Nanobody design against a bacterial YcgN family cysteine cluster protein

Target sequence: MDKYFWEIKSLHEMTETEWESLCDGCSMCCLEKIEYEDTGEVLYTCVACMHLDITDCSCKEYKNRFISTNCKKITAENILDMKWLPDTCAYKTIAEGRSLEWWHPLISGDKNTIHDAGISISNIAISGKYIHPDDLESYVIQVN

Starting nanobody: EVQLVESGGGLVQAGGSLRLSCVASGIIRGLAGMAWYRQPPGNERDWVATIFGDNIKYADSVKGRFTVSRDNAKNTLYLQMNSLEPEDTATYYCWDFFRAIWGQGTLVTVSS

Here is the predicted structure of the unmutated complex.
Amino acid sequence: MDKYFWEIKSLHEMTETEWESLCDGCSMCCLEKIEYEDTGEVLYTCVACMHLDITDCSCKEYKNRFISTNCKKITAENILDMKWLPDTCAYKTIAEGRSLEWWHPLISGDKNTIHDAGISISNIAISGKYIHPDDLESYVIQVN
Amino acid sequence: EVQLVESGGGLVQAGGSLRLSCVASGIIRGLAGMAWYRQPPGNERDWVATIFGDNIKYADSVKGRFTVSRDNAKNTLYLQMNSLEPEDTATYYCWDFFRAIWGQGTLVTVSS
């Protein structure tokens, strides 16, 4: 009978702590993307942001990520406009009224469940540290 | 709408082989991030393997016995299962990371 906070609160009613806890740590949004200005098409690459540790999906610049990187903050106001986000993103899942999957830390009680379940990009994406931006098109993977 | 349909399951003797297919139908531009899972009877869904771009990762329990491949022209993901054991008995599912969709599953039964 008890419901989770994301089942009873609107997105704007959540505290900052509650909002931040919705992130499942999959790190798909940390993949480098190519946006085509004339069509608005966004293609994902298999190259992860240079600040992401691809072994545990932690951001080395987390506190300063919106200042020193091209990272975009996901907010209640912009989530539905971020069409390029994978449909698996937990923020998009909640915003669209879908249920969180069993691997989510808020369901499992364990931050590592998503990695052990093979859902995150941990140890499968390529680090962006040594990839020149001009070469990104060689790493494109198809995403609708 | 996009749908995933698994096939190729069946009954096989221990030590045998099966090849599973996961076909994506609908309007789709390839299988960039996909995974195989399995659900043994009466148990939770277990991760089997993930393909992401050209990189593939396997669960320890299947490493060396199972091989994932992909044919983007046919929008098909494959799971080649060799040296099957009774513990591999499960319903096998494919998962699309970007579209958040599961297939319907295909049953594999490995008899001893």

The site on the target included Met28, Cys46, the loop from Pro86 to Thr88, Trp103, the stretch from Ala117 to Ile124, and the tail from Ile141 onward. The nanobody met it with all three CDR loops and several framework residues. Numbering is sequential along each chain and follows no antibody scheme.

Every structure and outcome here was computed, and none was measured. Each step made swaps in the nanobody and was compared with the baseline, the best design up to that point.

Step 1. Thr50Gln changed a CDR2 threonine that hydrogen-bonded to the backbone of target Gly118 and lay against Ile124. The variant came out far behind in the prediction. No reliable binding pose emerged. Glutamine is also polar, but its longer reach probably could not reproduce a short-range bond to the backbone.

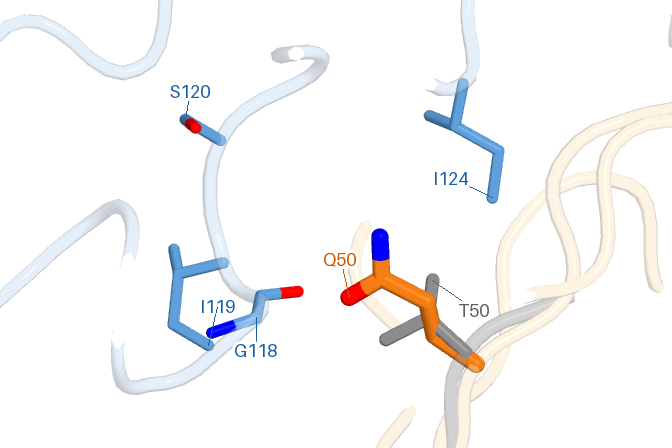
Thr50Gln overlaid on the baseline pose near target Gly118 and Ile124, with the old side chain gray, the new one orange and target residues blue. Each close-up shows one of several predicted models, with close polar atoms joined by dashes; the description keeps to bonds found in a majority of the models.

Step 2. Gly53Leu added a side chain in CDR2, where glycine only grazed target Ile141. The calculation strongly disfavored it. The complex could not be modelled with confidence, possibly because there was too little room for leucine.

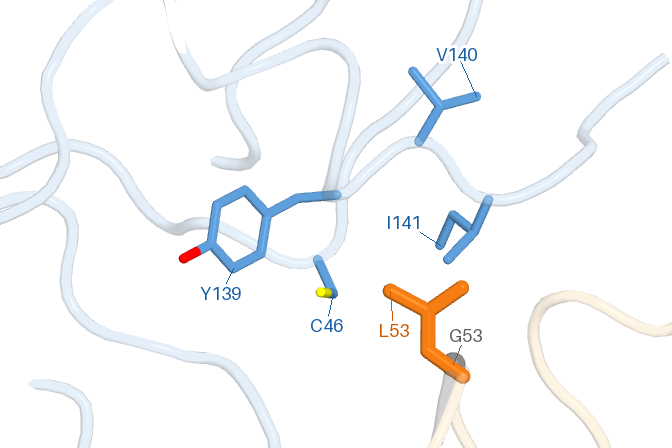
Gly53Leu overlaid on the baseline pose near target Cys46 and Ile141.

Step 3. Phe97Ile replaced a CDR3 ring that rested on target Met28 and Ile119, while the residue's backbone hydrogen-bonded to Thr88. The result was a predicted loss. The variant's placement was uncertain. Isoleucine is hydrophobic too, but it branches close to the backbone and may have fitted poorly where a flat ring had been.

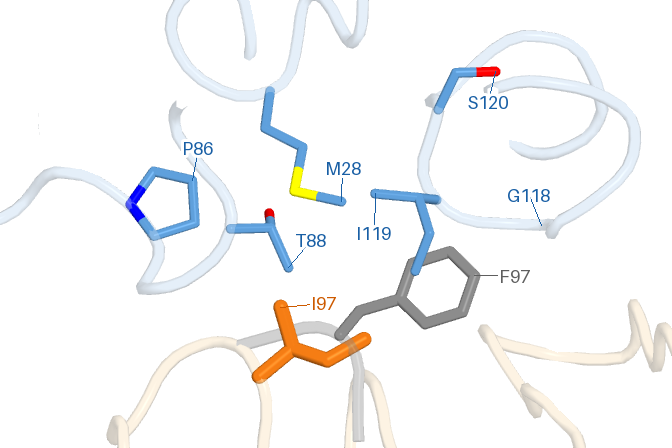
Phe97Ile beside target Met28, Thr88 and Ile119.

Step 4. Phe97His exchanged the same ring, on target Met28 and Ile119, for a smaller, polar one. This design came out far ahead in the prediction and became the baseline. Histidine kept the backbone bond to Thr88 and the packing on Ile119, but lost Met28. Those contacts alone do not explain the gain. A flat ring with polar nitrogens may have suited the nearby target backbone better than either phenylalanine or isoleucine.

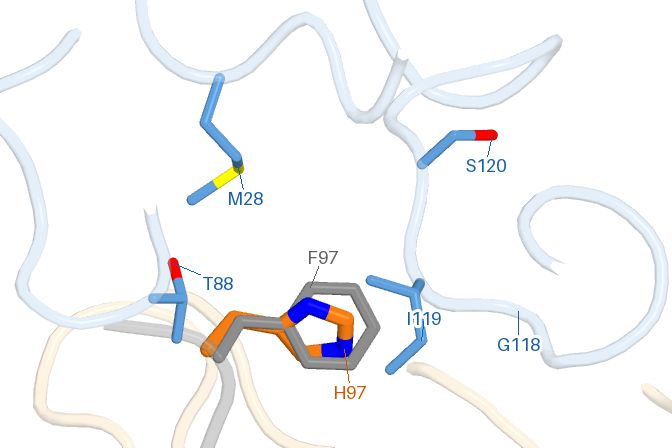
Phe97His beside target Met28, Thr88, Gly118 and Ile119.

Step 5. Lys57Leu/Trp95Phe altered two binder contacts. Lys57 in CDR2 hydrogen-bonded to the backbone of target Ser122, and Trp95 in CDR3 leaned on Thr88, Trp103 and Ile119. Together they gave a large predicted loss. No dependable pose was found. Leucine has no side-chain donor and phenylalanine covers less surface than tryptophan, so either swap, or both, could have been responsible.

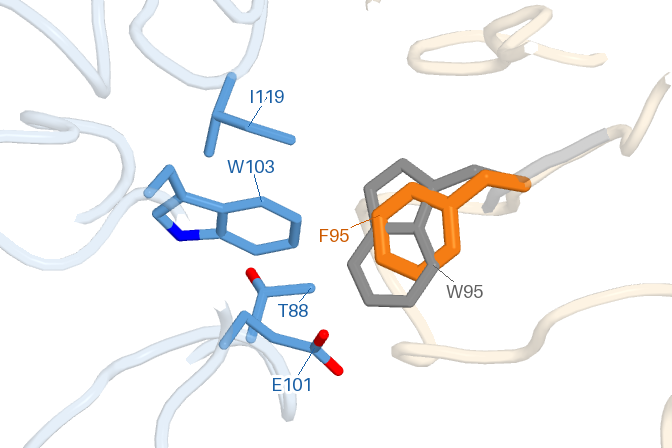
Trp95Phe overlaid on the baseline pose near target Thr88, Trp103 and Ile119.

Step 6. Gly30Ala put a methyl group on a CDR1 residue that just brushed target Val143. The calculation placed the variant far behind. Its binding arrangement was unresolved, and so faint a contact explains little. The loop may have needed a backbone conformation that glycine adopts more easily than other residues.

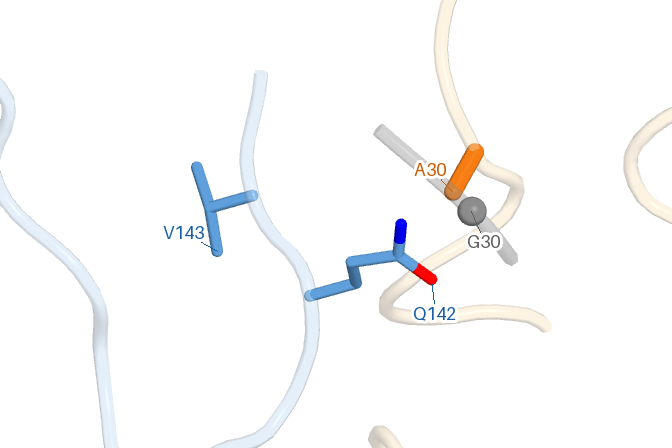
Gly30Ala near target Gln142 and Val143.

Step 7. Gly53Ala returned to the CDR2 glycine that skimmed target Ile141. The prediction was essentially unchanged, and the baseline kept glycine. The new methyl group touched target Cys46, while binder Trp95 lost its contact with Ile119. Taken with step 2, this suggested room for a very small side chain, but no reward for adding one.

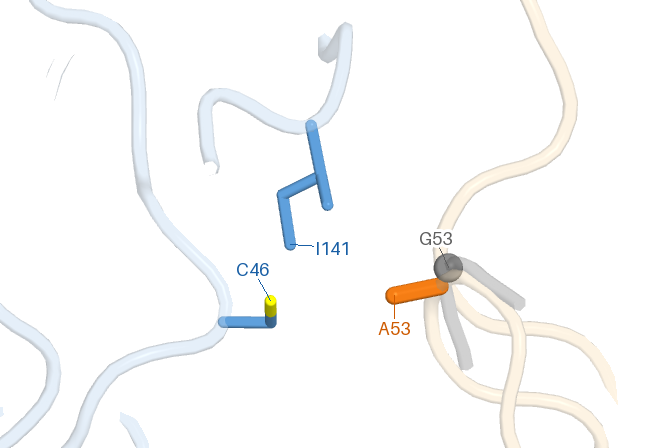
Gly53Ala beside target Cys46 and Ile141.

Step 8. Phe52Ile changed a CDR2 ring set in a broad hydrophobic patch of the target, formed by Met28, Leu31, Cys46, Ile121, Ile124 and Ile141. A large predicted loss followed. The model offered no trustworthy pose. Hydrophobicity alone was evidently not enough, and isoleucine's branch next to the backbone may have been the wrong shape for this position.

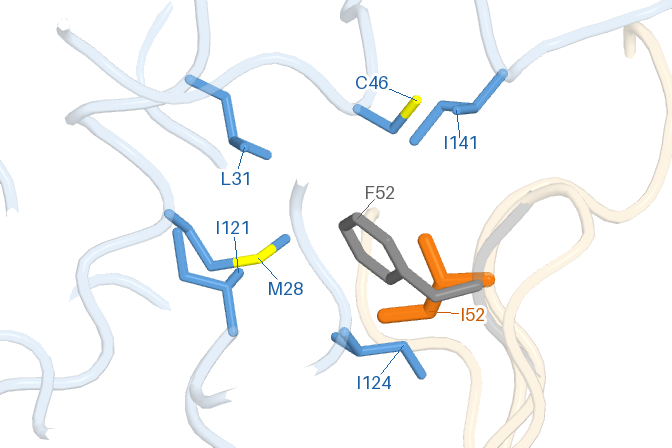
Phe52Ile overlaid on the baseline pose among target Met28, Leu31, Cys46, Ile121, Ile124 and Ile141.

Step 9. Gly33Phe introduced a ring at a CDR1 position with no consistent target contact. The calculation favored the swap, and it was carried forward. Phe33 settled on target Met28 and Ile121. In the binder's CDR2, Phe52 gave up Met28 and picked up Ala125, and Lys57 gained Ile124. The new ring probably filled a hydrophobic space that glycine had left open.

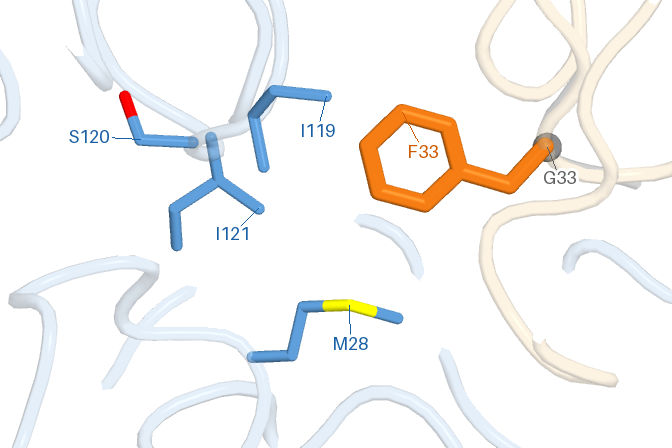
Gly33Phe beside target Met28, Ile119 and Ile121.

Step 10. Phe33Tyr added a hydroxyl to the ring now lying on target Met28 and Ile121. In the prediction it fell far behind. Tyrosine kept Met28 and hydrogen-bonded to the backbone of Ile119, but no longer packed on Ile121. Binder His97 lost the bond it made to that same backbone in the baseline, and Lys57 lost Ile124. The hydroxyl may have competed with histidine and shifted the ring. A new hydrogen bond can cost more than it brings.

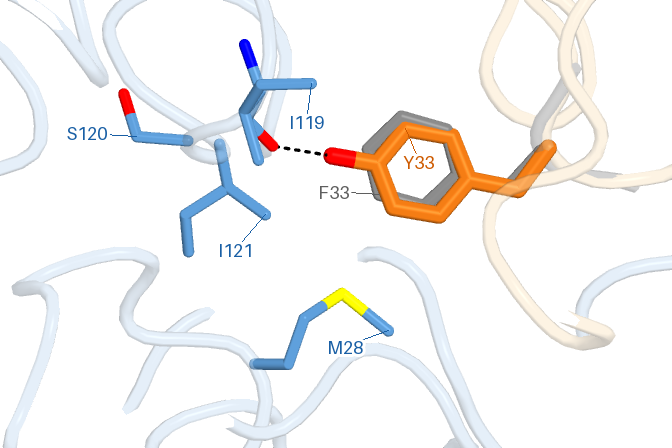
Phe33Tyr beside target Met28, Ile119 and Ile121.

Step 11. Ile56Ala shortened a CDR2 residue that had no lasting contact with the target. The two designs came out about level in the calculation, so isoleucine stayed. Alanine grazed target Ile124, binder His97 gained Met28, and Lys57 lost Ile124. This side chain seemed to contribute little to the interface.

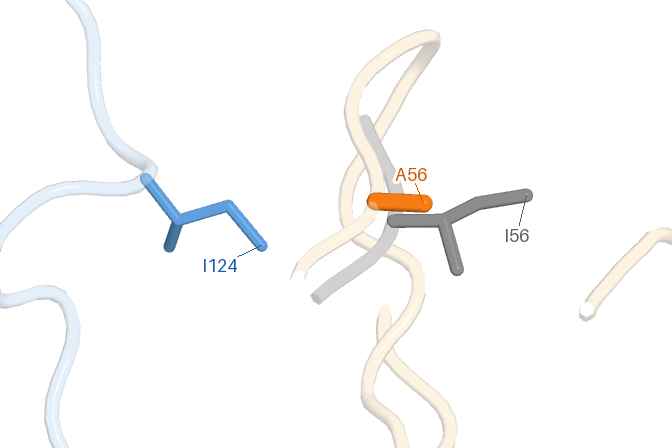
Ile56Ala near target Ile124.

Step 12. Asp96Thr removed a negative charge from CDR3, at a residue only lightly in touch with target Thr88. The swap was disfavored by the calculation. Threonine made no regular target contact. Binder His97 gained Met28 and traded its bond to the Ile119 backbone for one to Gly118, while binder Tyr37 lost target Trp102. The effect was probably indirect, with aspartate helping to position the neighboring CDR3 residues.

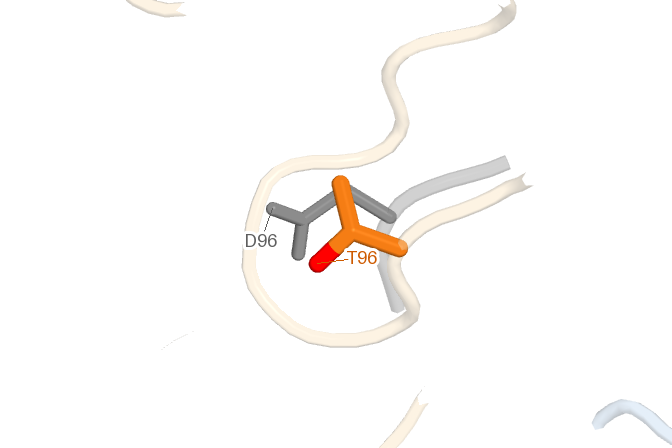
Close-up of Asp96Thr, with no target residue near enough to be drawn.

Step 13. Phe52Leu/Asp54Asn made two changes in CDR2. Phe52 by then touched target Leu31, Cys46, Ile124, Ala125 and Ile141, whereas Asp54 had no stable contact. The pair produced a predicted gain and became the baseline. Leu52 kept only Cys46, Ile124 and Ala125, and Asn54 stayed clear of the target. Binder His97 added Met28 and a bond to the Gly118 backbone, while Lys57 lost Ile124.

Leucine branches farther from the backbone than the isoleucine of step 8, and Phe33 now covered part of the patch, so a smaller residue may have sufficed. Removing the aspartate's charge could also have helped. Neither swap was tried alone, so the credit belongs to the pair.

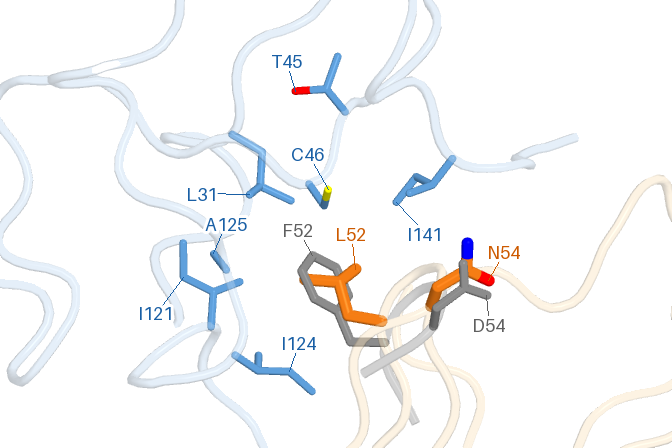
Phe52Leu/Asp54Asn near target Leu31, Cys46, Ile124, Ala125 and Ile141.

Step 14. Phe33Leu/Phe98Tyr changed two binder rings. Phe33 sat on target Met28 and Ile121. Phe98, in CDR3, nestled among Met28, Tyr44, Pro86, Ile141 and Val143, and made a backbone-to-backbone hydrogen bond with Asp87. The predicted loss was large. No convincing complex was obtained. Leucine may have underfilled one space, or the hydroxyl may have been unwelcome in the other, but the two effects could not be separated.

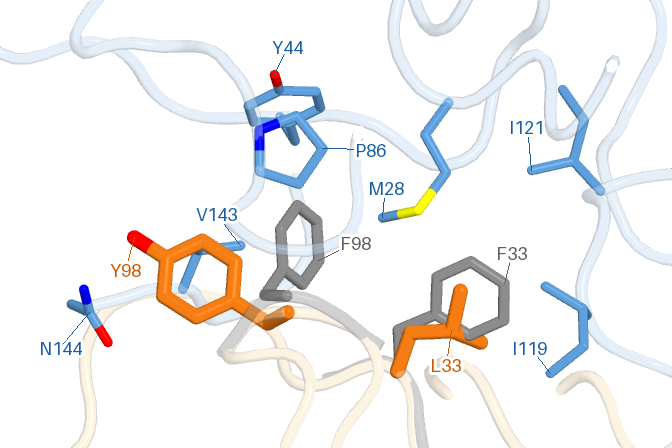
Phe33Leu/Phe98Tyr overlaid on the baseline pose near target Met28, Tyr44, Pro86, Ile121 and Val143.

Step 15. Phe33Ile placed a branched side chain where the ring met target Met28 and Ile121. The calculation ranked it far below the baseline. Isoleucine held Met28 but touched Ile141 in place of Ile121. Binder Asn55 gained packing on Ile124 and His97 added contacts with Thr88, yet Tyr37 lost Ile119, His97 lost its Gly118 bond, and Phe98 lost Ile141. As with tyrosine, the loss coincided with leaving Ile121, which suggested that phenylalanine's fit against that residue mattered.

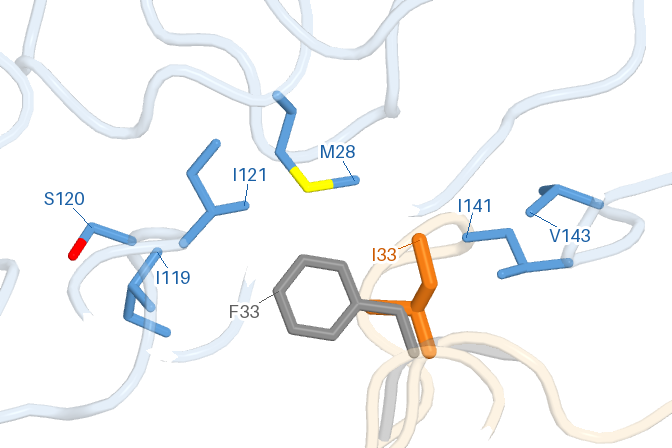
Phe33Ile among target Met28, Ile121 and Ile141.

Step 16. Ile56Ala was tried on the newer baseline, where the isoleucine made glancing contact with target Ile124. The prediction showed no real difference, and the swap was not kept. Alanine grazed the same residue, and binder Lys57 regained Ile124. Side-chain size again appeared unimportant at this position.

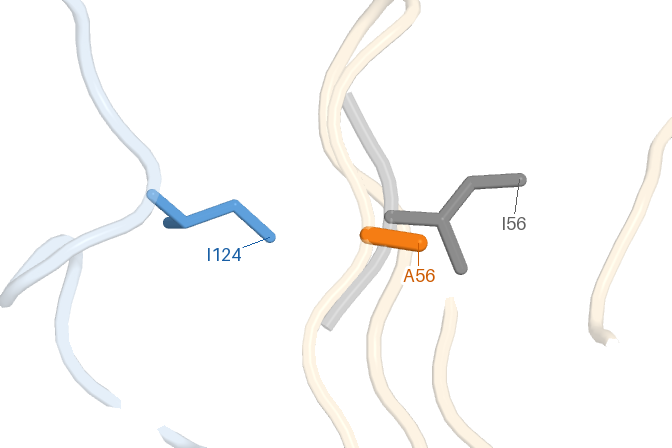
Ile56Ala beside target Ile124.

The best design overall was that of step 13, carrying Gly33Phe/Phe52Leu/Asp54Asn/Phe97His. It came out far ahead of the starting nanobody in the prediction, and its interface was modelled with confidence.

Final nanobody: EVQLVESGGGLVQAGGSLRLSCVASGIIRGLAFMAWYRQPPGNERDWVATILGNNIKYADSVKGRFTVSRDNAKNTLYLQMNSLEPEDTATYYCWDHFRAIWGQGTLVTVSS

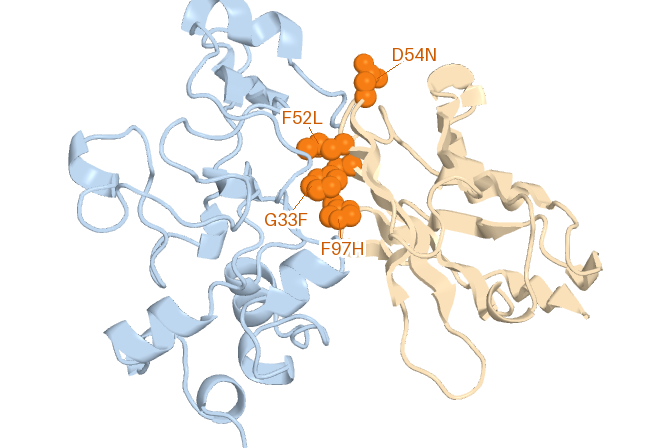
The whole final complex, with the target pale blue, the nanobody pale orange and side chains that differ from the start as orange spheres.

The predictions favored a binder that covered the target's hydrophobic patch with well-fitted side chains. That meant phenylalanine at binder position 33, against target Met28 and Ile121, and leucine or phenylalanine at 52, against Cys46 and Ile124. Leucine was favored in the company of Asn54. Binder Phe98 lay between Met28, Tyr44, Pro86 and the target's tail, and Trp95 rested on Thr88 and Trp103, although neither was tested alone.

Along the exposed target backbone, the calculation favored compact polar groups. Histidine at binder position 97 bonded to Gly118 and Ile119 in the final model, and threonine at 50 bonded to Gly118. Binder Tyr37 and Asn55, never varied, bonded to the backbone at Ala117 and Ile124.

The predictions also favored keeping binder Gly30 and Asp96, and glycine or alanine at 53, while position 56 accepted either isoleucine or alanine. They argued against isoleucine at 33, 52 or 97, a hydroxyl on the ring at 33, and longer side chains such as glutamine at 50 or leucine at 53.